Design review: an antibody Fv against a plant cysteine proteinase inhibitor

The target is a cysteine proteinase inhibitor from Mesangiospermae, and the sequence shown may be one domain of it: MAEANGERPARKLGGVRDAPAGRENDLEAIELARFAIAEHNSKTNAMLEFERLVKVRQQVVAGTMHHFTVEVKEAGGAKKLYEAKVWEKVWENFKQLQSFEPVGDAAAA
Starting antibody Fv, with heavy chain H: and light chain L:, each numbered sequentially: VH: EVKLEESGGGLVQPGGSMKLSCVASGFTFSGVAINWVRQSPEKGLEWVAEIQIYFYGDVTYYAESVKGRFTISSDKSKRSVYLQMNNLRAEDTGIYFCSLMNKNSGYWGQGTLVTVSS VL: QAVVTQESALTTSPGETVTLTCRSSTGAITTSNVANWVQEKPDHLFTGLIGGISNRTPGVPARFSGSLIGDKAALTITGAQTDDEAIYFCALRTEFYWVFGGGTKLTVL

The two are predicted to dock like this:
């Protein structure tokens, strides 16, 4: 595992678990998902726009690894699904985008 | 004003069970870590368990000495954290504190005495 | 198996400056660590003084300050008062839990 700026990647203690149904509507979850998109846009000079939070999963690490499936609108208007990983340590008021990867097109409607 | 108030302590025999409660006020009861810490003359202050309270589910950690016997939980509607203690042993005797500790602050309740004795 | 070590006892006088220290068996305490200070007065009255090395809990008098001195966390009381006579504990955050020191009994004569 690579280190940067003295911070080590989160150590995993377990697998990824689904959050209870309906958590994708929680304002705190959406706020973290928006944080992930903003960090991604800043790092990559992208202009993704939040559309909706599709799925929330959780993984126990030192703290919590939030796994968000988000629908975003790309600059050309296409809607895409991404998975974002956000590491949070609440006793430190710490959060950090760990990854932001495409997972496919939005579900057919 | 942050306030934590423990209750539920008392006398119990070895092998018995007891549930402690901690009622919290004065802060947002989400995105926080609440700890149970106990004090005894033999061991001083000893961390027991932590619950990290999130919007979609809580994360819990336990000291090795209590794992499998103790369960920490929360009820957001009551702004409460609980410690269910099963199969109690003499070495579990102590004053149990509910504490909000983080890199910016530390808040402690008044403690509740648990005595495990025949 | 981190062990946190503190002076067992210190004596000071009203108006003096006194420094208590906190050492970790696992290595130097640095700005990347969270180390808290807690005051115990009779009857088991605990007051959190310092969070995260140097952050004063709201309402704690300014005479209490936290810092790093070499590889240790330190609590300094500038202008000690007679009611500062107490036991002072250091609490160090590991990745998953807190470890407490044995406490320093401060006498103010």
């Amino acid at each position: 595992m690579a280190e940067a700026n003295g911070e080590r990647p989160a150590r995993k203690l377990g697998g990824v678990r689904d959050a209870p149904a309906g958590r994708e509507n929680d304002l705190e979850a959406i706020e973290l998902a928006r944080f992930a998109i903003a960090e991604h846009n800043s790092k990559t000079n992208a202009m993704l726009e939040f559309e909706r939070l599709v799925k929330v999963r959780q993984q126990v690490v030192a703290g919590t690894m939030h796994h968000f499936t988000v629908e975003v609108k790309e600059a050309g208007g296409a809607k895409k699904l991404y998975e974002a990983k956000v590491w949070e340590k609440v006793w430190e008021n710490f959060k950090q985008l760990q990854s932001f990867e495409p997972v496919g097109d939005a579900a057919a409607a | 004003e942050v306030k934590l108030e423990e209750s539920g302590g008392g006398l119990v025999q070895p092998g018995g069970s007891m549930k402690l409660s901690c009622v919290a006020s004065g802060f947002t009861f989400s995105g926080v870590a609440i700890n149970w810490v106990r004090q005894s003359p033999e061991k001083g202050l000893e961390w027991v368990a932590e619950i990290q309270i999130y919007f979609y589910g809580d994360v819990t950690y336990y000291a090795e000495s209590v794992k499998g016997r103790f369960t920490i939980s929360s009820d957001k509607s009551k702004r409460s954290v609980y410690l269910q203690m099963n199969n109690l042993r003499a070495e579990d005797t102590g004053i149990y504190f509910c504490s909000l500790m983080n890199k910016n602050s530390g808040y402690w309740g008044q403690g509740t005495l648990v005595t495990v004795s025949s | 198996q981190a062990v946190v070590t503190q002076e067992s006892a210190l004596t000071t006088s009203p108006g003096e400056t006194v420094t208590l220290t906190c050492r970790s068996s696992t290595g130097a305490i640095t700005t990347s660590n969270v180390a808290n200070w807690v005051q115990e007065k009779p009857d088991h009255l605990f007051t959190g003084l310092i969070g995260g090395i140097s952050n004063r809990t709201p309402g704690v008098p300014a005479r209490f300050s936290g810092s790093l001195i070499g590889d240790k966390a330190a609590l300094t009381i500038t202008g000690a008062q007679t009611d500062d006579e107490a036991i002072y504990f250091c609490a160090l955050r590991t990745e998953f839990y807190w470890v407490f020191g044995g406490g320093t009994k401060l006498t103010v004569l």
Every structure and every binding call below came out of structure prediction; none was measured.

Trial 1 paired the mutations H:Q52Y and H:Y54G, and predicted binding to the target went downward, by a wide margin. The template stayed as it was. Both positions lie in CDR-H2. H:Q52 had packed against the target's V90 and W91, while H:Y54 had hydrogen-bonded to T64 and packed on T64, H66 and V90. The variant could not be placed on the target with any confidence, so its new contacts are unknown. Glycine has no side chain to replace the tyrosine's contacts, which may be part of the loss, but the pair was never separated.

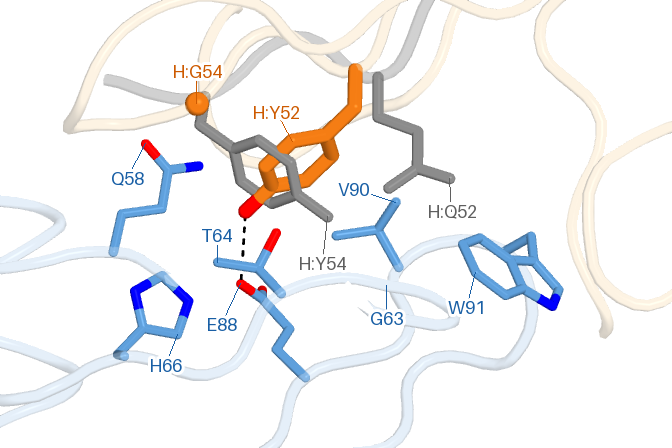
H:Q52Y and H:Y54G in close-up, old side chains gray and new ones orange, with the target's Q58, G63, T64, H66, E88, V90 and W91 in blue. Each close-up shows one of several predicted models, with close polar atoms joined by dashes; the discussion ignores those that don't recur across predictions.

For H:G31R with H:Y54F, trial 2, the model expected binding to rise, and both mutations entered the template. Glycine at H:31, in CDR-H1, had made only slight contact with V90. Arginine there packed on L32 and formed a salt bridge with E88, although it also sat near the like-charged K95. H:F54 kept the packing on T64, H66 and V90 but lost the hydrogen bond to T64. Elsewhere, H:G57 gained a backbone hydrogen bond to Q58, and L:E95 lost its salt bridge with R11. The new charge pairing with E88 is a plausible source of the gain, though the two mutations were not tested apart.

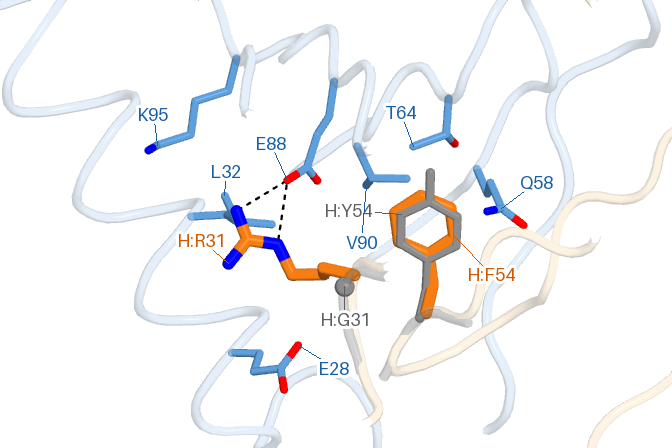
H:Y54F and H:G31R in close-up, with the target's E28, L32, Q58, T64, E88, V90 and K95.

In trial 3, predicted binding after H:Y56M and L:V34N was much worse than that of the template, which was kept. H:Y56, in CDR-H2, had packed on A19, R23, V56, Q58 and H66 and hydrogen-bonded to H66. Methionine touched only A19, R57 and Q58. In CDR-L1, L:V34 had packed on E92, and asparagine hydrogen-bonded to it instead. Methionine lacks both the aromatic ring and the hydroxyl of tyrosine, which probably hurt, but the light-chain change may have contributed.

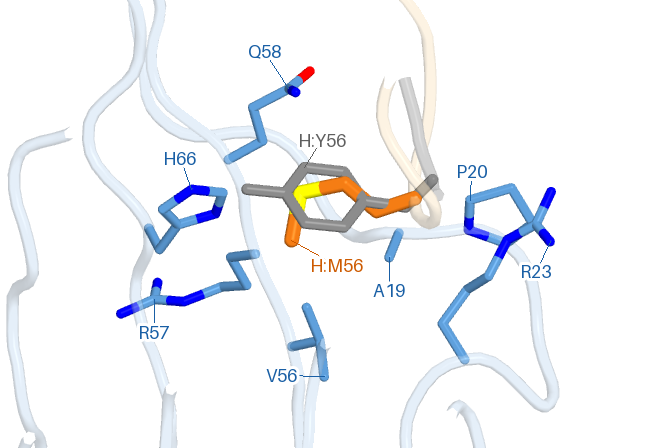
H:Y56M in close-up, with the target's A19, P20, R23, V56, R57, Q58 and H66.

If H:R31H and H:V32W were engineered into the template together, as in trial 4, the target was predicted to find it a far looser partner. Neither was carried forward. H:H31 still packed on L32, but a hydrogen bond to E88 replaced the salt bridge. H:V32 had only grazed V90, and tryptophan did no more. Nearby, H:F55 lost its packing on A29, L32 and H66, while H:Q52 picked up contacts with G63 and T64, and H:Y56 picked up one with A29. The bulk of tryptophan may have disturbed its neighbors, but the weakened charge pairing at H:31 is an equally open explanation.

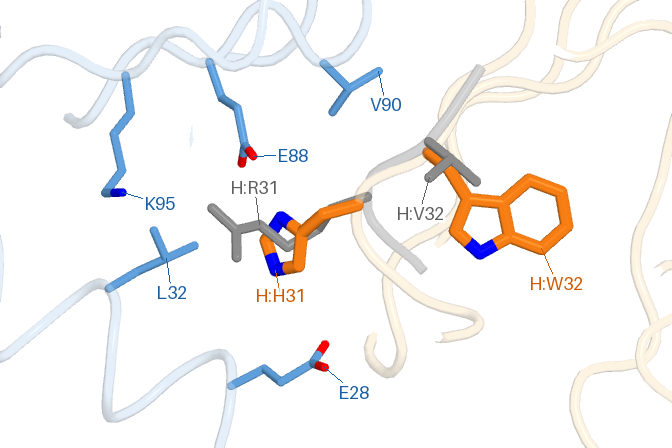
H:R31H and H:V32W in close-up, with the target's E28, L32, E88, V90 and K95.

Trial 5 tested the variant L:R93I plus L:F96W; its predicted affinity for the target, set against the template's, was much lower. The template did not change. Both residues belong to CDR-L3. L:R93 had packed on W91, and isoleucine did the same. L:F96 had packed on R11, L13 and A62, whereas tryptophan packed on V61 and A62. The larger ring thus gave up two neighbors and gained one, a modest shift that does not fully explain so large a drop.

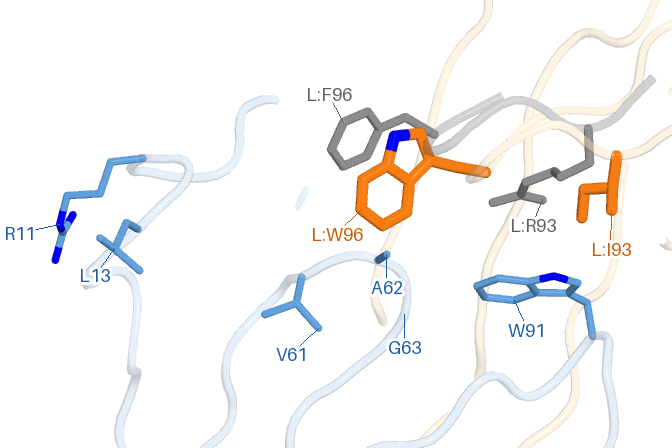
L:F96W and L:R93I in close-up, with the target's R11, L13, V61, A62, G63 and W91.

With H:S30T and H:Y56K, trial 6, the binder was expected to bind far less tightly, and the template stood. Threonine at H:30, in CDR-H1, kept serine's hydrogen bond to E28. Lysine at H:56 packed only on P20 and hydrogen-bonded to the backbone of A21, losing tyrosine's whole set of neighbors. H:F55 also lost its backbone hydrogen bond to R23 and its packing on L32 and H66. New contacts from H:R31 to E28 and E31, and from H:Y61 to V60, did not make up for this in the prediction. A flexible, charged chain is probably a poor substitute for an aromatic ring here.

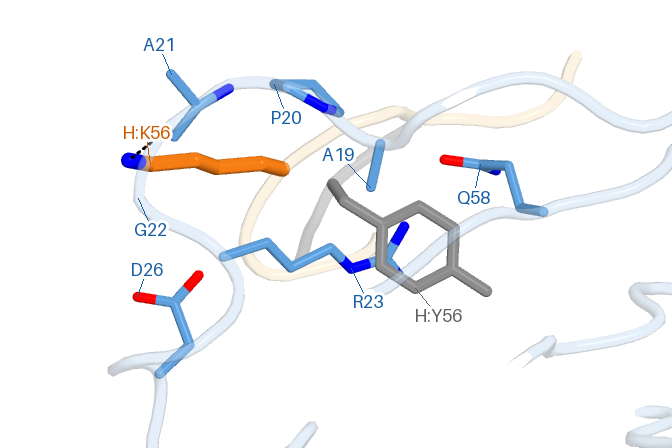
H:Y56K in close-up, with the target's A19, P20, A21, G22, R23, D26 and Q58.

Trial 7 combined H:R31Q and H:Y56H, and the direction of predicted binding was steeply downward. Neither mutation was kept. Glutamine at H:31 hydrogen-bonded to E88 and packed on it, but the salt bridge and the packing on L32 were gone. Histidine at H:56 looked well placed: it packed on A19, V56, Q58, T64 and H66 and hydrogen-bonded to Q58 and H66. H:F55 also reached F68, and L:E95 regained its salt bridge with R11. The lost positive charge at H:31 may matter, but the contacts alone would not have foretold a fall this large.

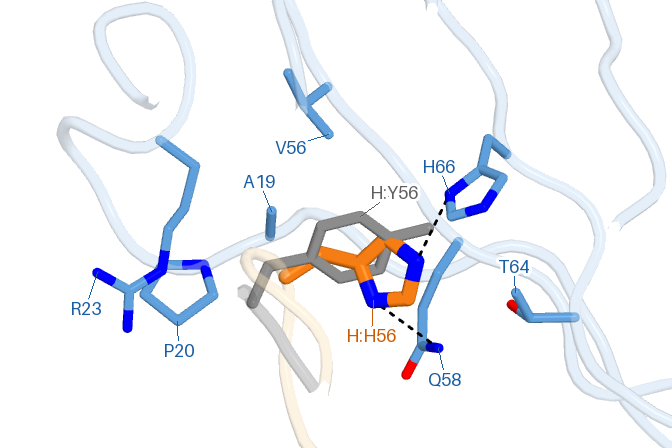
H:Y56H in close-up, with the target's A19, P20, R23, V56, Q58, T64 and H66.

For H:R31K together with H:F54Y, trial 8, the model expected binding to fall, though not as steeply as in trial 7. The template was unchanged. Lysine kept the salt bridge with E88 but packed on E28 instead of L32. Tyrosine at H:54 packed on the same T64, H66 and V90 as phenylalanine. Charge alone therefore seems not to be all that arginine supplies at H:31, with the caveat that two residues changed.

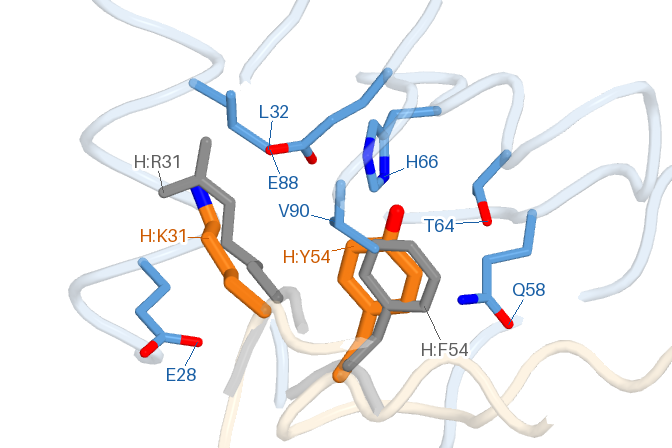
H:F54Y and H:R31K in close-up, with the target's E28, L32, Q58, T64, H66, E88 and V90.

In trial 9, predicted binding after H:F54Y and H:D58P was better than that of the template, and both mutations were carried forward. This restored the original tyrosine at H:54, which packed on T64, H66 and V90 just as phenylalanine had. At H:58, also in CDR-H2, aspartate had only brushed R17, and proline did likewise. H:Y56 gained a hydrogen bond to T64 and lost its packing on R23. These small changes do not explain the gain, and the pair leaves its source open.

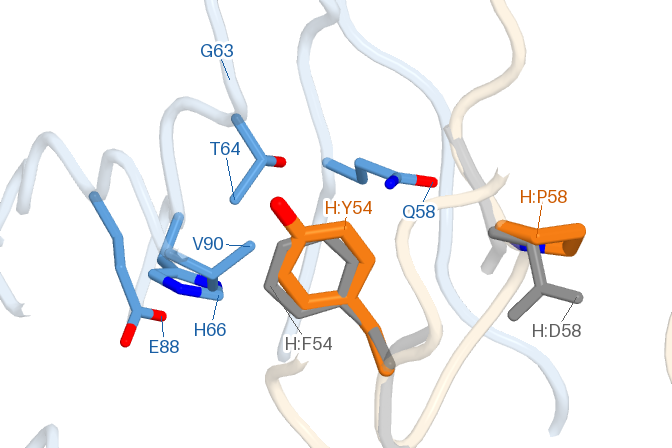
H:F54Y and H:D58P in close-up, with the target's Q58, G63, T64, H66, E88 and V90.

If H:F55Y and H:N104R were introduced together, as in trial 10, the target was predicted to find the binder a much looser partner. The template was retained. H:F55 had made a backbone hydrogen bond to R23 and packed on D26, E28, A29, L32 and H66. Tyrosine kept all of that and added packing on V56 and a hydrogen bond to H66. In CDR-H3, H:N104 had barely met N93, and arginine packed on it. On contacts alone this should have held up. The added hydroxyl may sit poorly beside greasy A29 and L32, but H:N104R could equally be to blame.

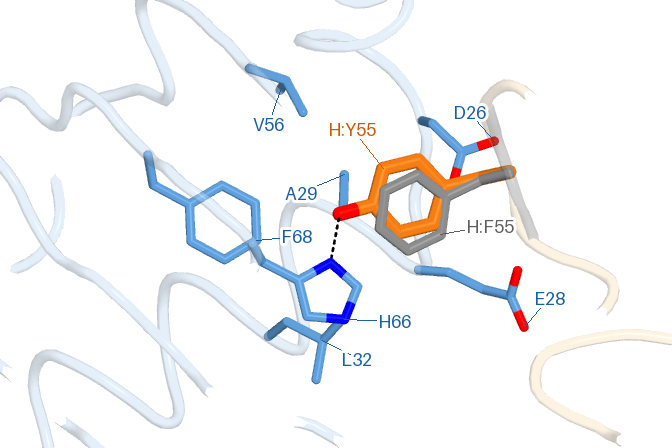
H:F55Y in close-up, with the target's D26, E28, A29, L32, V56, H66 and F68.

Trial 11 tested the variant H:Q52L plus H:N102M; its predicted affinity for the target, relative to the template, was lower. Neither mutation was adopted. Leucine at H:52 kept glutamine's packing on V90 and W91 and added G63. Methionine at H:102, in CDR-H3, kept asparagine's packing on W91 and added V90. H:A33 also came to pack on W91, while H:Y56 exchanged its hydrogen bond to T64 for packing on R23. More greasy contact did not bring better predicted binding, and the contacts do not say why.

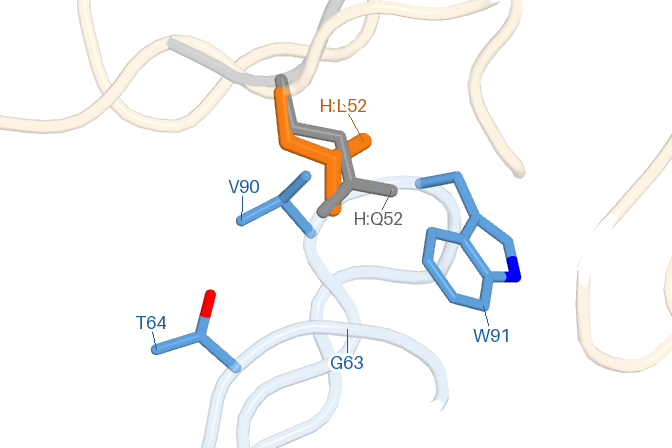
H:Q52L in close-up, with the target's G63, T64, V90 and W91.

With H:F55Q and L:A35V, trial 12, the binder was expected to bind far less tightly, so the template held. Glutamine at H:55 packed only on D26 and E28, losing A29, L32, H66 and the backbone hydrogen bond to R23. L:A35 had no steady contact with the target, and neither did valine. New contacts from H:Y54 to T64, from H:Y56 to R23 and from H:K103 to the backbone of E92 did not compensate. Replacing a greasy aromatic ring with a polar chain is the likelier cause, since the light-chain position lies away from the contacts.

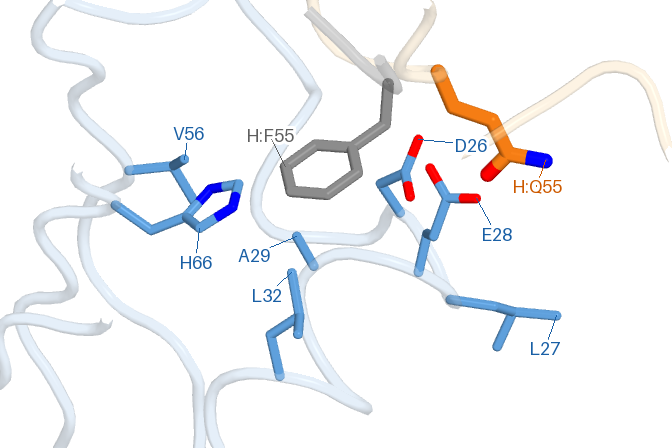
H:F55Q in close-up, with the target's D26, L27, E28, A29, L32, V56 and H66.

Trial 13 paired H:S30E with H:N102S, and predicted binding to the target moved downward. The template was left alone. H:S30 had hydrogen-bonded to E28; glutamate instead placed its negative charge near both D26 and E28. H:S102 still packed on W91, as asparagine had, and H:R31 gained a salt bridge with E28. Repulsion between like charges at H:30 is a reasonable inference, though the second mutation clouds it.

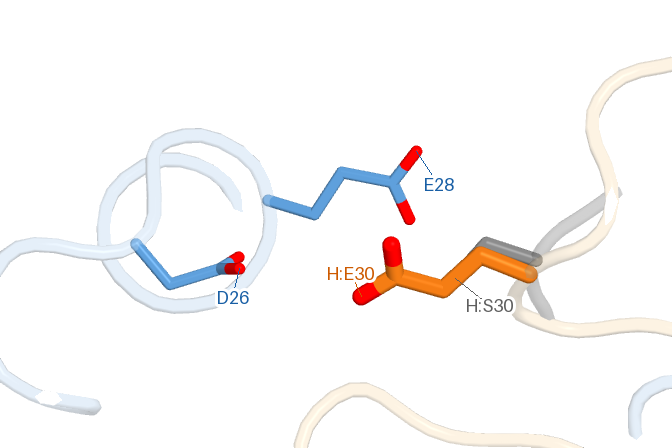
H:S30E in close-up, with the target's D26 and E28.

For H:M101Y with L:R93W, trial 14, the model expected binding to fall sharply, and neither mutation was kept. H:M101, in CDR-H3, had touched W91 only lightly, and tyrosine made no steady contact. L:W93 packed on W91, as arginine had. The losses appeared elsewhere: the backbone hydrogen bond from H:G57 to Q58, the one from H:Y61 to the backbone of G63, and the packing of L:F96 on A62. The contacts do not reveal which mutation caused them.

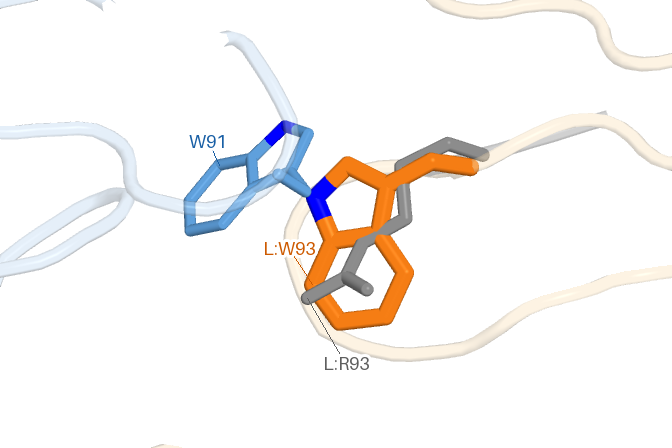
L:R93W in close-up, with the target's W91.

In trial 15, predicted binding after H:Y54R and L:E95H was much worse than that of the template, which stayed in place. Arginine at H:54 hydrogen-bonded to Q58 and T64 but gave up tyrosine's packing on T64, H66 and V90. In CDR-L3, L:E95 had paired with R11 and packed on A62; histidine packed on A10 and A62 without the salt bridge. H:Q52 lost V90, and H:Y56 exchanged its hydrogen bond to T64 for packing on P20 and T64. The lost aromatic packing and the lost charge pair could each have contributed.

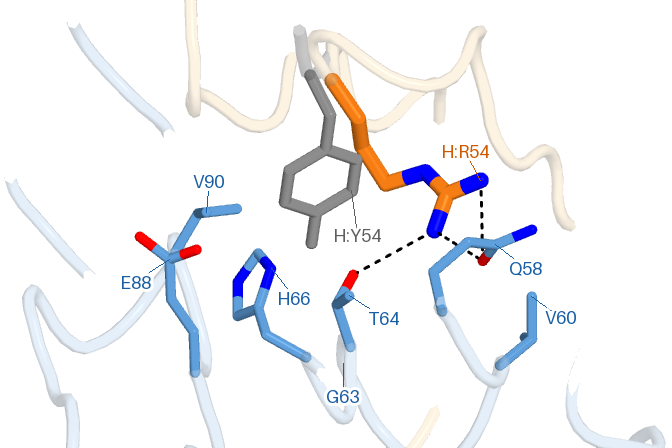
H:Y54R in close-up, with the target's Q58, V60, G63, T64, H66, E88 and V90.

If H:Y54L and H:N104Q were engineered in together, as in trial 16, the target was predicted to find the binder an essentially unchanged partner. The template was not updated. Leucine at H:54 made only slight contact with Q58, T64 and V90. H:Q104 hydrogen-bonded to the backbone of E92, and H:K103 gained a salt bridge with E92. Against that, hydrogen bonds were lost from H:Y56 to T64, from the backbone of H:G57 to Q58 and from H:Y61 to the backbone of V61. Gains around E92 may have offset losses around H:54.

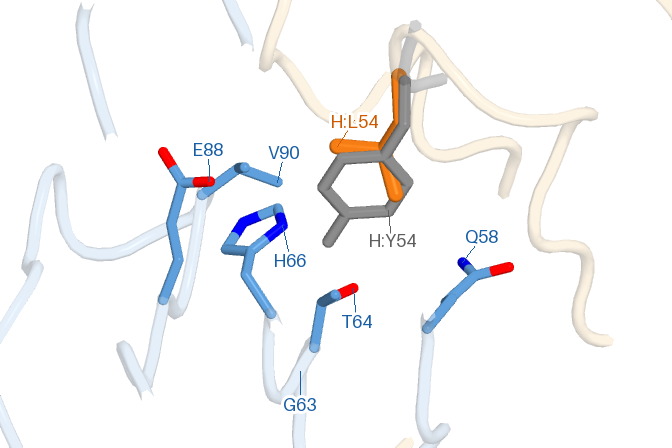
H:Y54L in close-up, with the target's Q58, G63, T64, H66, E88 and V90.

Trial 17 tested the variant H:S30Y plus H:A33F; its predicted affinity for the target, compared with the template's, was far lower. Neither mutation was carried forward. H:S30 had hydrogen-bonded to E28, and H:A33, also in CDR-H1, had only grazed V90. No trustworthy placement of the variant emerged, so there are no new contacts to read. Two small residues became bulky aromatics at once, and crowding is a fair guess.

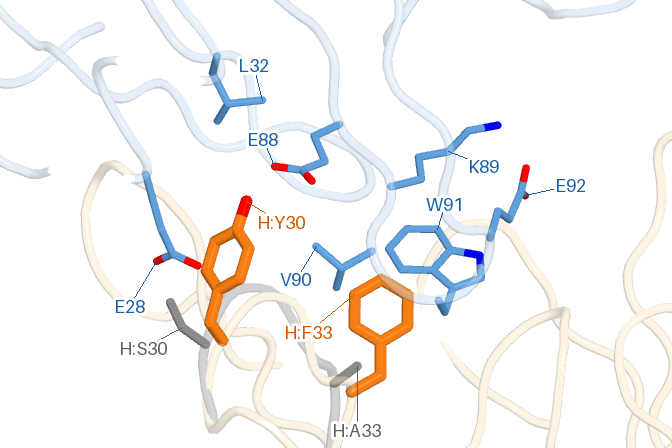
H:S30Y and H:A33F laid onto the earlier design's pose, with the target's E28, L32, E88, K89, V90, W91 and E92.

With H:F55W and H:G57L, trial 18, the binder was expected to bind more tightly, and both mutations joined the template. Tryptophan kept every contact of H:F55, including the backbone hydrogen bond to R23, and added packing on F68. Leucine at H:57 kept glycine's backbone hydrogen bond to Q58, and its side chain packed on R17, A19, P20 and Q58. H:Y56 regained R23 but lost its hydrogen bond to T64, the backbone of H:P58 hydrogen-bonded to R17, and H:K76 formed a salt bridge with E28. The extra nonpolar surface at both positions probably helped; their shares are unknown.

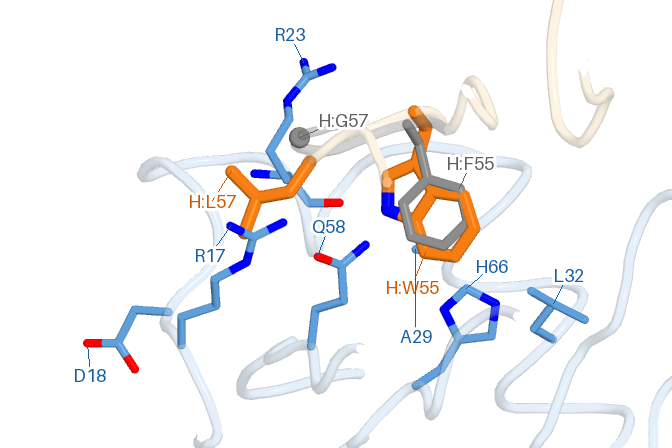
H:F55W and H:G57L in close-up, with the target's R17, D18, R23, A29, L32, Q58 and H66.

The template at this point was the best design overall, predicted to bind far better than the starting one. It differs by H:G31R, H:F55W, H:G57L and H:D58P; H:54 is tyrosine again, and the light chain is unchanged.
Final design: VH: EVKLEESGGGLVQPGGSMKLSCVASGFTFSRVAINWVRQSPEKGLEWVAEIQIYWYLPVTYYAESVKGRFTISSDKSKRSVYLQMNNLRAEDTGIYFCSLMNKNSGYWGQGTLVTVSS VL: QAVVTQESALTTSPGETVTLTCRSSTGAITTSNVANWVQEKPDHLFTGLIGGISNRTPGVPARFSGSLIGDKAALTITGAQTDDEAIYFCALRTEFYWVFGGGTKLTVL

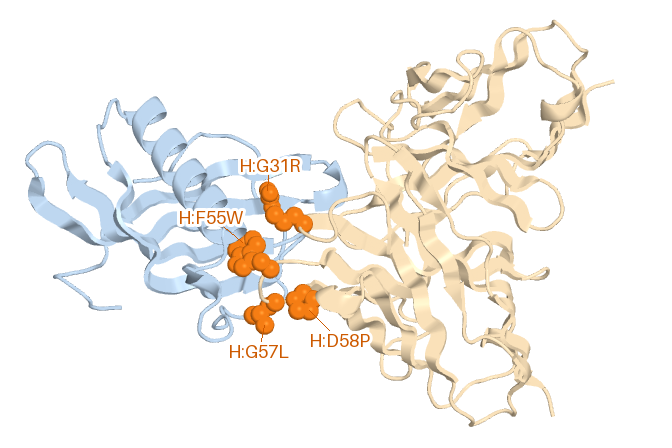
The whole final complex, target pale blue and binder pale orange, with the side chains that differ from the start as orange spheres.

What this target wants, as far as the predictions go, is a heavy chain that leads with CDR-H2. At H:55 they favor a large, mostly nonpolar aromatic that fills the surface around A29, L32, H66 and F68: tryptophan came out ahead, while the pairs carrying tyrosine or glutamine fell far behind. At H:56 they favor keeping tyrosine, since every pair with methionine, lysine or histidine there scored far worse in prediction. H:54 suits tyrosine or phenylalanine; leucine held level only alongside H:N104Q, and the pairs with glycine or arginine did badly. Leucine at H:57 and proline at H:58 arrived in winning pairs, the first with visible new packing, the second without a clear reason.

In CDR-H1, the predictions favor arginine at H:31, facing E88. Lysine, histidine and glutamine all came in losing pairs. Serine at H:30 is best left alone: a negative charge there faces D26 and E28, a bulky aromatic may crowd, and even threonine brought no evident benefit. Large aromatics at H:32 and H:33 also look risky.

Elsewhere the advice is mostly restraint. Changes at H:52, H:102, L:93, L:95 and L:96 appeared only in losing pairs, even where contact with W91 or A62 survived. Because the mutations always came in twos, single changes at these positions would be the most informative next test.